The target is an EthD domain-containing protein from Actinomycetes.

Target sequence: MAKGILLVESHPSSPERDAEFNEWYETVHMPEVLALDGFVSARRFRPVRPGEPYVAVYDIEADDVTAAAKGVFAAAKSGGFNMSDSMQFDPPPAMRILELTAEQSAP

Starting nanobody, numbered sequentially along the chain: QVQLVESGGGLVQAGDSLRLSCAASGRTESAEMLGWFRQAPGKERERVASIVVKTDRTDYADSVKGRFTISRDNAKRTLYLQMNTLKPEDTAVYYCAAFVDFSALYWGQGTQVTVSS

A model of the two together, with the target as the first chain:
């Protein structure tokens, strides 16, 4: 079993819709992604600097991390997500799939 | 693998109506959101209207609320923008767009709308 992440950067469609975007993301979207095979937990981060995106980090544990992460695209094709136009789609969310290669803890 | 072709643009006078069409082909069945955008000379492209495919929920830029209506015909794979009470400030190239497979944004080539006073 391998570990990795799906990292997603996204913006609200406008500053006025920031609260709507965060509520939808955290109460609707994140639970739907976490229901996919191999997704085990998630954390979400508010940008510190103006203009930067929100970041969601989904932890994945699977024999094939890339295949598990790509399950999000298969779910989208089958209509598995309740999307919201409070999320900006021009530009679209940026996604990266990353495998864990090292892990350390502070003493 | 999504192609979008806009039509219906042209030169009209202030107060006129115009209906834009966007014909979609390819893998448009998995689109999550569809939209109309516009770009006036010297300005950034802005969202005009959007529709969430699963629910048909629509949203509009404040500048067009009450005048423009987005709609679609699934059987014809066509997105529409009905533009009523046109103003000179609506002059722009209008683009349709499709957000597909949770990751990809596809654009048409655009259609020019010019509103004279």
């Amino acid at each position: 079993m391998a570990k990795g992440i799906l990292l997603v950067e996204s913006h609200p469609s406008s500053p006025e819709r920031d609260a709507e975007f965060n509520e939808w993301y955290e109460t609707v979207h994140m639970p739907e992604v976490l229901a996919l095979d191999g997704f085990v937990s998630a954390r979400r981060f508010r940008p510190v600097r103006p203009g930067e995106p929100y970041v969601a980090v989904y932890d994945i544990e699977a024999d094939d991390v890339t295949a598990a992460a790509k399950g999000v695209f298969a779910a989208a094709k089958s209509g598995g997500f309740n999307m919201s136009d409070s999320m900006q789609f021009d530009p679209p969310p940026a996604m990266r799939i990353l495998e864990l290669t090292a892990e350390q803890s502070a003493p | 693998q999504v192609q979008l072709v806009e039509s219906g643009g042209g030169l009209v006078q202030a107060g006129d109506s115009l209906r834009l069409s966007c014909a979609a082909s390819g893998r448009t069945e998995s689109a999550e959101m569809l939209g109309w955008f516009r770009q006036a000379p010297g300005k950034e492209r802005e969202r005009v209207a959007s529709i969430v495919v699963k629910t048909d929920r629509t949203d509009y830029a404040d500048s067009v609320k009450g005048r423009f209506t987005i709609s679609r015909d699934n059987a014809k794979r066509t997105l529409y923008l009905q533009m009523n009470t046109l103003k000179p400030e609506d002059t722009a190239v209008y683009y349709c767009a499709a957000f597909v497979d949770f990751s990809a944004l596809y654009w048409g080539q655009g259609t020019q709308v010019t509103v004279s006073s």

All structures and binding effects here come from computation, not measurement.

## Trial 1: E32N

The binder's E32, in CDR1, rests against target M83. Versus the starting design, our first incumbent, the E32N variant is predicted to be the weaker binder. No reliable bound arrangement emerges, so we cannot tell whether the shorter reach or the lost charge matters.

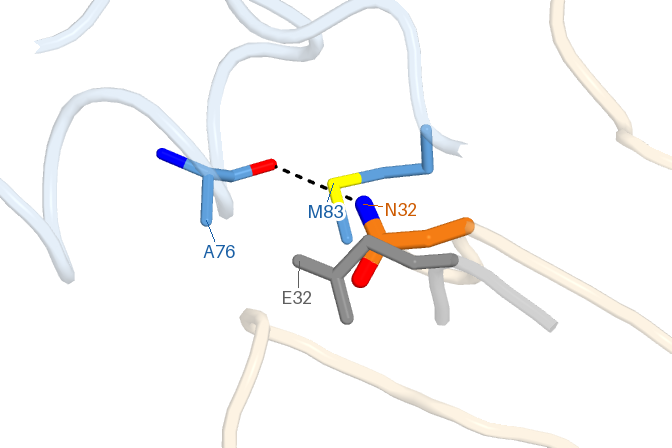
E32N near target A76 and M83, with the old side chain gray, the new one orange and target residues blue. These views use one predicted model apiece and draw its polar contacts as dashes; the text follows the consensus of the predictions, so the two can differ.

## Trial 2: D101T

In CDR3, D101 lies against target K77. In the D101T variant, the binder's predicted hold on the target is stronger, and it becomes the incumbent. T101 meets target F81 and M83, while binder F102 gives up M83 and takes over target F73 from S103. A neutral, methyl-bearing side chain probably suits these hydrophobic neighbors better than a carboxylate.

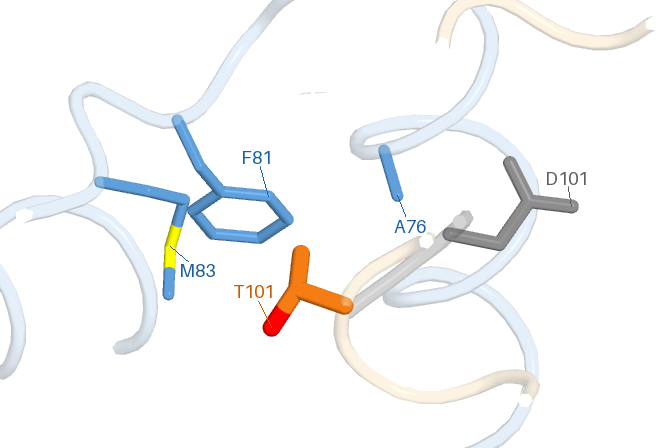
D101T with target A76, F81 and M83, the old binder superimposed on the new pose.

## Trial 3: E32W

E32W puts a large aromatic group where glutamate touches target M83. The predicted affinity declines steeply from the incumbent's. W32 reaches target M83, S84 and F89, but the binder shifts: its M33 and F37 leave F89, and its R45 loses a salt bridge to target D90. The added bulk seems to cost more elsewhere than it gains locally.

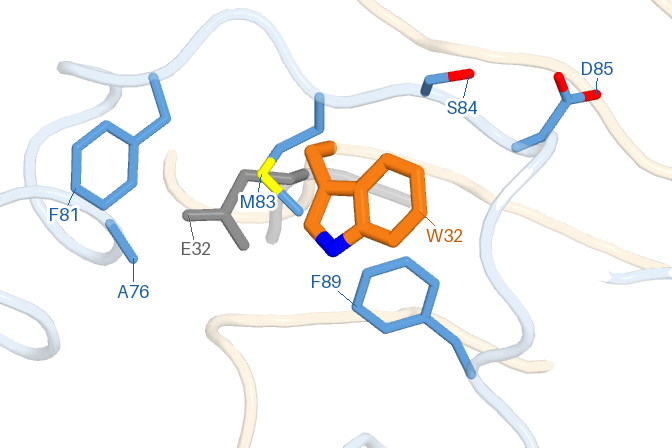
E32W among target A76, F81, M83, S84, D85 and F89.

## Trial 4: S103T

S103, in CDR3, only grazes target F73. S103T is predicted to make the binder bind better, and the replacement is kept. T103 is just as marginal a contact, but binder T101 gains target A76, and binder R47 is no longer near the like-charged target R17. The benefit may be indirect, with the branched side chain settling the loop.

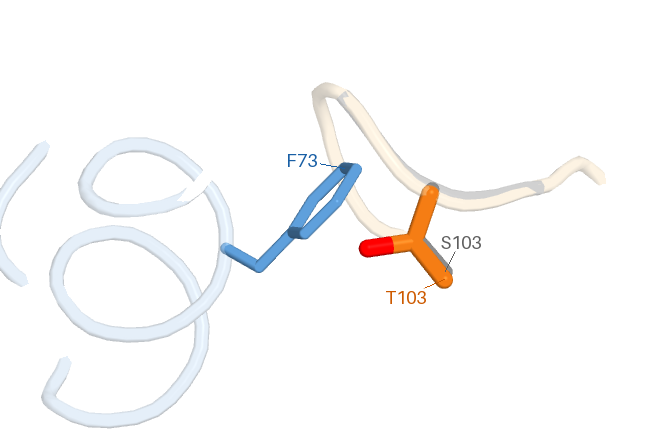
S103T beside target F73.

## Trial 5: F99L

The binder's F99, in CDR3, nestles against target loop residues M87, F89, P92 and P93. For F99L, binding is expected to fall. Leucine retains F89 and P92 but misses M87 and P93, and binder T101 loses target F81 and M83. Hydrophobicity alone appears insufficient, since this patch seems to need the breadth of a ring.

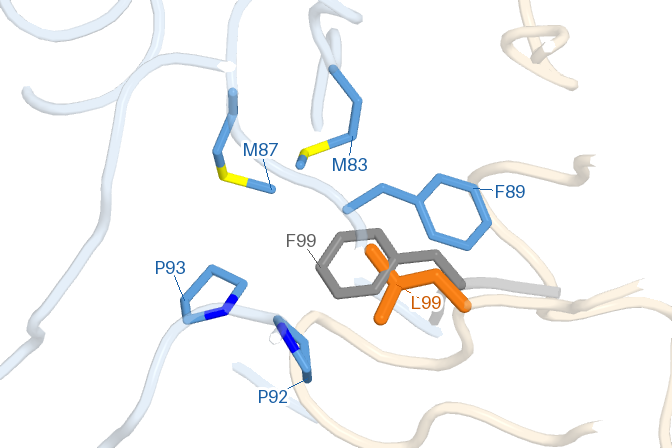
F99L with target M83, M87, F89, P92 and P93.

## Trial 6: F102L

F102, also in CDR3, occupies a largely hydrophobic pocket of target H29, V33, V72, F73, F81 and M95. Introducing F102L sharply lowers the predicted affinity. Leucine gains target A76 and M83 but loses H29, V33 and F73, while binder T101 loses A76, F81 and M83. In this background, the smaller side chain may leave the surrounding loop poorly seated.

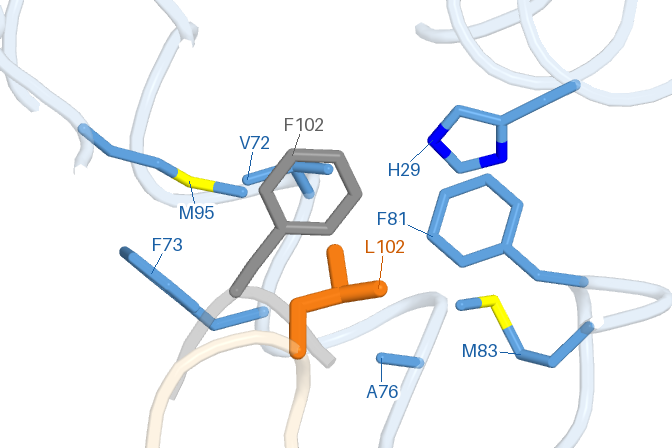
F102L among target H29, V72, F73, A76, F81, M83 and M95.

## Trial 7: V52I

V52, in CDR2, leans on target D85. The V52I variant is predicted to bind more strongly than the incumbent and takes its place. I52 still meets D85, and binder D59 now touches it too, although binder R57 loses its salt bridge to target E20. The extra carbon may improve the fit, but the contacts offer no clear explanation.

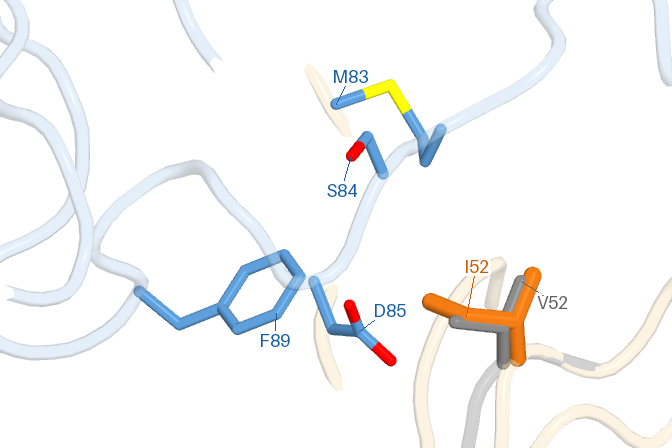
V52I near target M83, S84, D85 and F89.

## Trial 8: F99D

F99D places a carboxylate where the binder's ring now meets target M87, F89 and P93. The modelled hold on the target is far weaker, and the variant finds no dependable placement. Burying a small, charged group against this nonpolar patch would probably cost hydration with little in return.

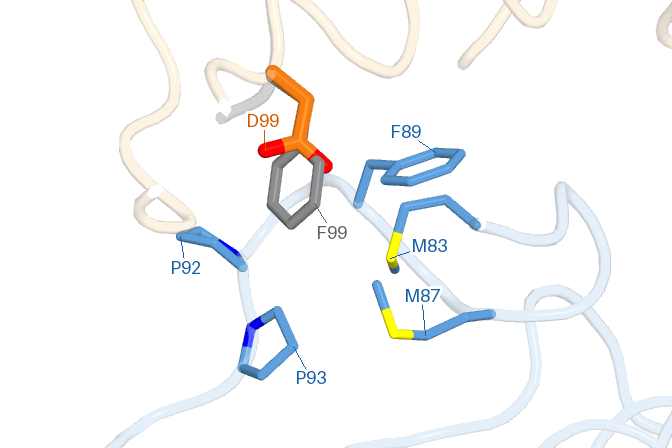
F99D superimposed on the earlier design's pose, with target M83, M87, F89, P92 and P93.

## Trial 9: R27G

The binder's R27, in CDR1, sits near target K77, another positive charge. With R27G, computed affinity shows no real departure from the incumbent, which stays. Glycine makes no lasting contact, and the apparent repulsion it removes was probably minor.

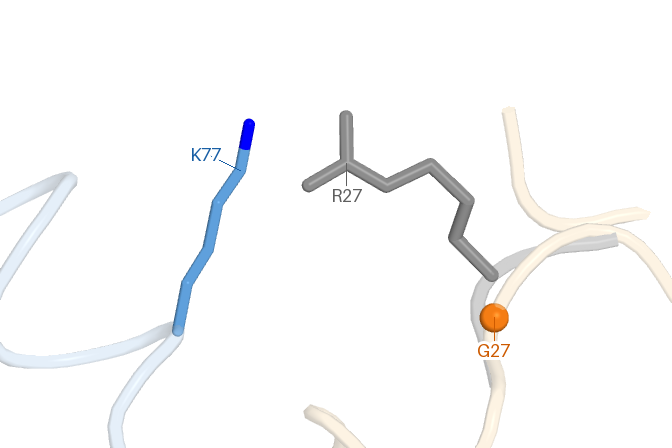
R27G near target K77.

## Trial 10: R57K

R57, in CDR2, lies against target D85 and forms a salt bridge with it, close to the positive target R17. R57K is predicted to make the binder bind much as before, so the incumbent stands. Lysine keeps both the bridge and the proximity to R17, suggesting that charge matters more here than arginine's shape.

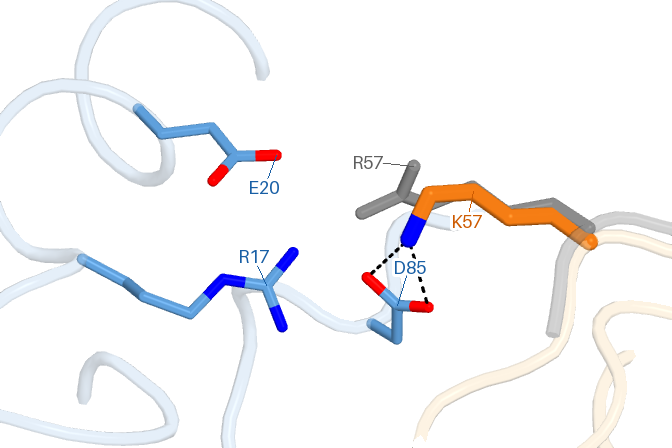
R57K with target R17, E20 and D85.

## Trial 11: M33V

The binder's M33, in CDR1, contacts target F89. For M33V, binding is expected to hold, and methionine is retained. Valine still reaches F89, while binder I52 moves from target D85 to S84. A shorter hydrophobic side chain apparently does this job equally well.

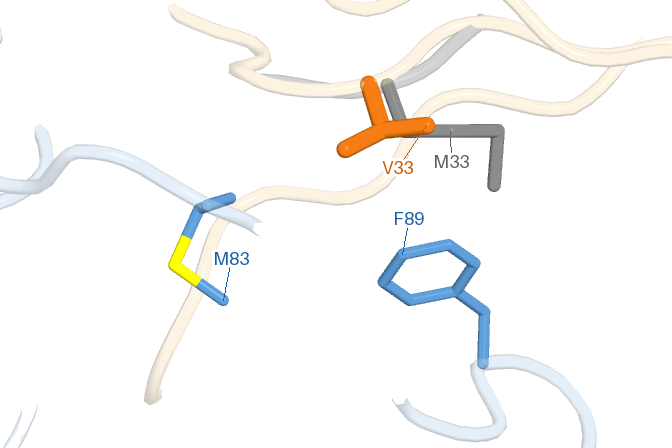
M33V beside target M83 and F89.

## Trial 12: F99V

F99V sets a small, branched side chain in place of the ring that spans target M87, F89 and P93. Introducing it greatly lowers the predicted affinity. Valine touches only F89, and although binder F37 and S50 gain that residue too, they do not compensate. With leucine and aspartate, this supports a need for broad nonpolar coverage.

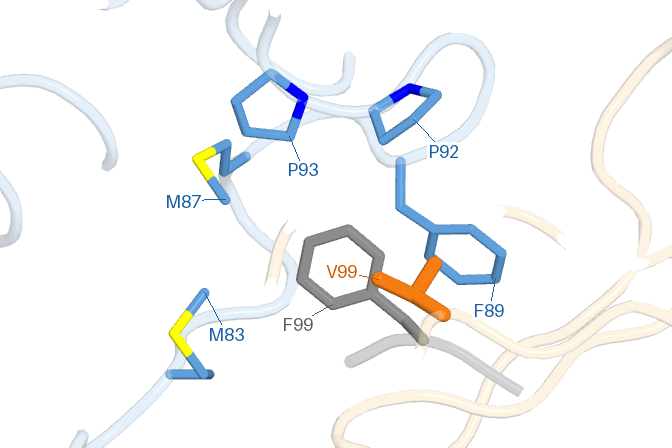
F99V with target M83, M87, F89, P92 and P93.

## Trial 13: R57E

R57E reverses the binder charge that pairs with target D85 and lies near target R17. Versus the incumbent, the variant is predicted to be a much weaker binder. No trustworthy complex emerges. Glutamate could in principle attract R17, but trading the D85 salt bridge for repulsion probably outweighs that.

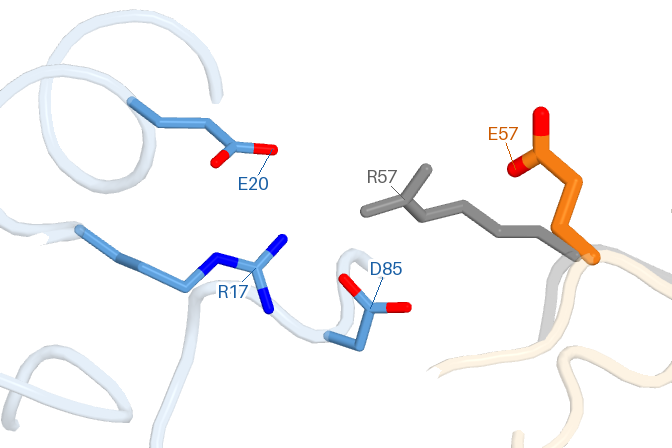
R57E superimposed on the earlier design's pose, with target R17, E20 and D85.

## Trial 14: R27F

R27F exchanges the binder's positive charge near target K77 for an aromatic ring. The predicted hold on the target is essentially unchanged, and the incumbent remains. Like glycine, phenylalanine finds no steady partner, so position 27 appears peripheral.

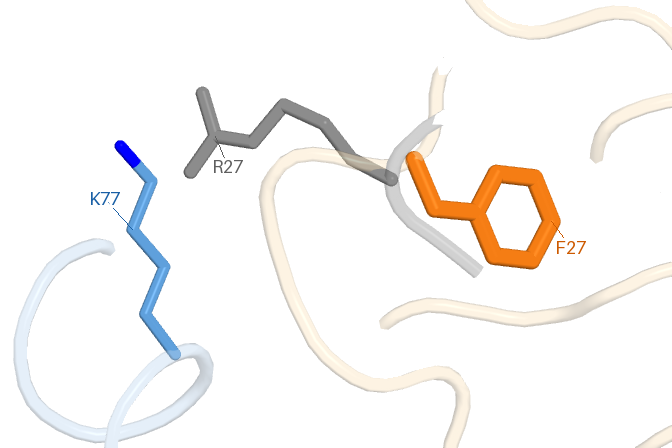
R27F near target K77.

## Trial 15: F102L

F102L is now made in a binder carrying I52, with F102 still contacting target H29, V33, V72, F73, F81 and M95. Computed affinity is about level with the incumbent's, and F102 stays. Leucine meets target A76, F81, M83 and M95, and binder I52 gains target F89.

The same replacement was very costly in trial 6, and the backgrounds differ only by V52I. Isoleucine may cushion the loss, or the predictions may vary at this position; the contacts do not settle which.

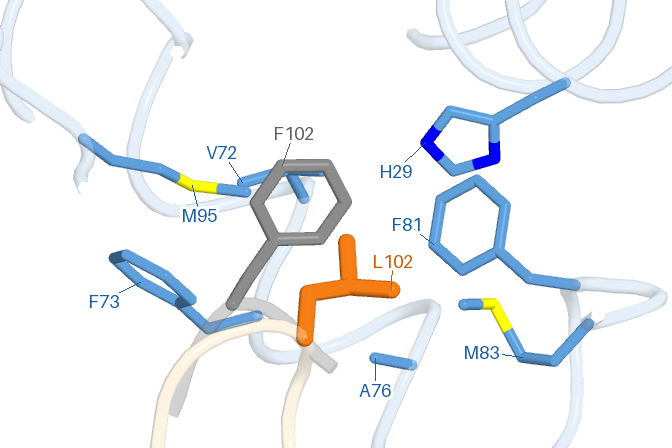
F102L in the I52 background, among target H29, V72, F73, A76, F81, M83 and M95.

## Trial 16: F102G

F102G removes the binder side chain that fills the pocket between the target's helices, F81 and M95. It is predicted to make binding far worse, and no convincing bound geometry results. Whereas leucine can sometimes serve, glycine offers nothing to fill the space and may also loosen CDR3.

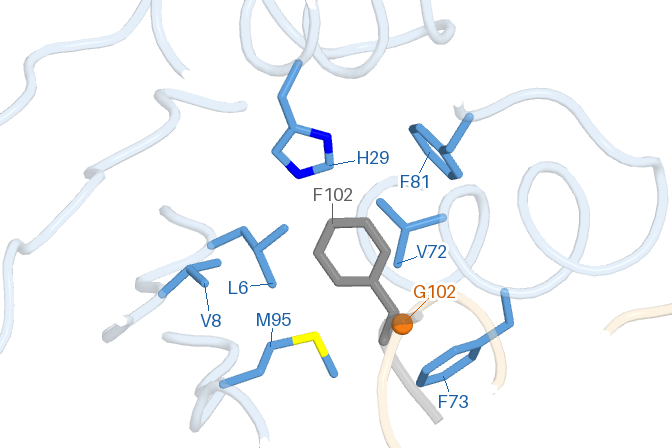
F102G superimposed on the earlier design's pose, with target L6, V8, H29, V72, F73, F81 and M95.

## Trial 17: K54H

K54, in CDR2, touches target G79 and hydrogen-bonds to the backbone of G79 and F81. For K54H, binding is expected to fall, so lysine stays. Histidine bonds to target N82 instead. Lysine's long, flexible chain and charged tip probably suit the loop's backbone carbonyls better.

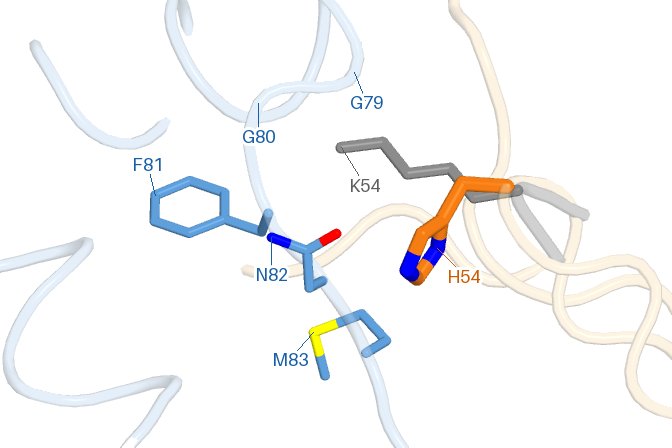
K54H beside target G79, G80, F81, N82 and M83.

## What the predictions favor

The best design carries V52I/D101T/S103T. It is predicted to bind far better than the starting nanobody, with a confidently modelled interface.

Final sequence: QVQLVESGGGLVQAGDSLRLSCAASGRTESAEMLGWFRQAPGKERERVASIIVKTDRTDYADSVKGRFTISRDNAKRTLYLQMNTLKPEDTAVYYCAAFVTFTALYWGQGTQVTVSS

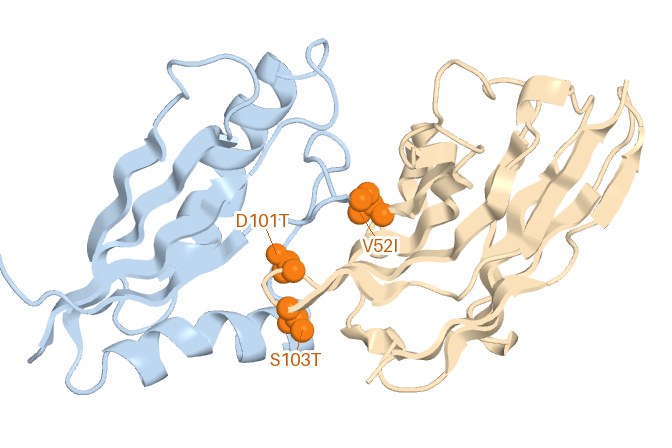
The final complex, with the target pale blue, the binder pale orange and the side chains that differ from the start as orange spheres.

The predictions favor hydrophobic anchors in CDR3. Binder position 99 does best with phenylalanine across target M87, F89 and P93. Position 102 needs nonpolar bulk in the pocket around target V72, F73, F81 and M95, where phenylalanine is more dependable than leucine. Beside it, threonine is preferred to aspartate at 101 and to serine at 103.

In CDR2, the predictions favor isoleucine at 52, lysine at 54 for the target's loop backbone, and either arginine or lysine at 57 opposite target D85. In CDR1, glutamate remains the best residue tried at 32, position 33 accepts methionine or valine, and position 27 tolerates very different side chains. The binder's framework salt bridge from R45 to target D90 is present in the final design but was never tested directly.

The replacements to avoid are smaller or charged residues at 99, glycine at 102, a negative charge at 57, histidine at 54, and asparagine or tryptophan at 32.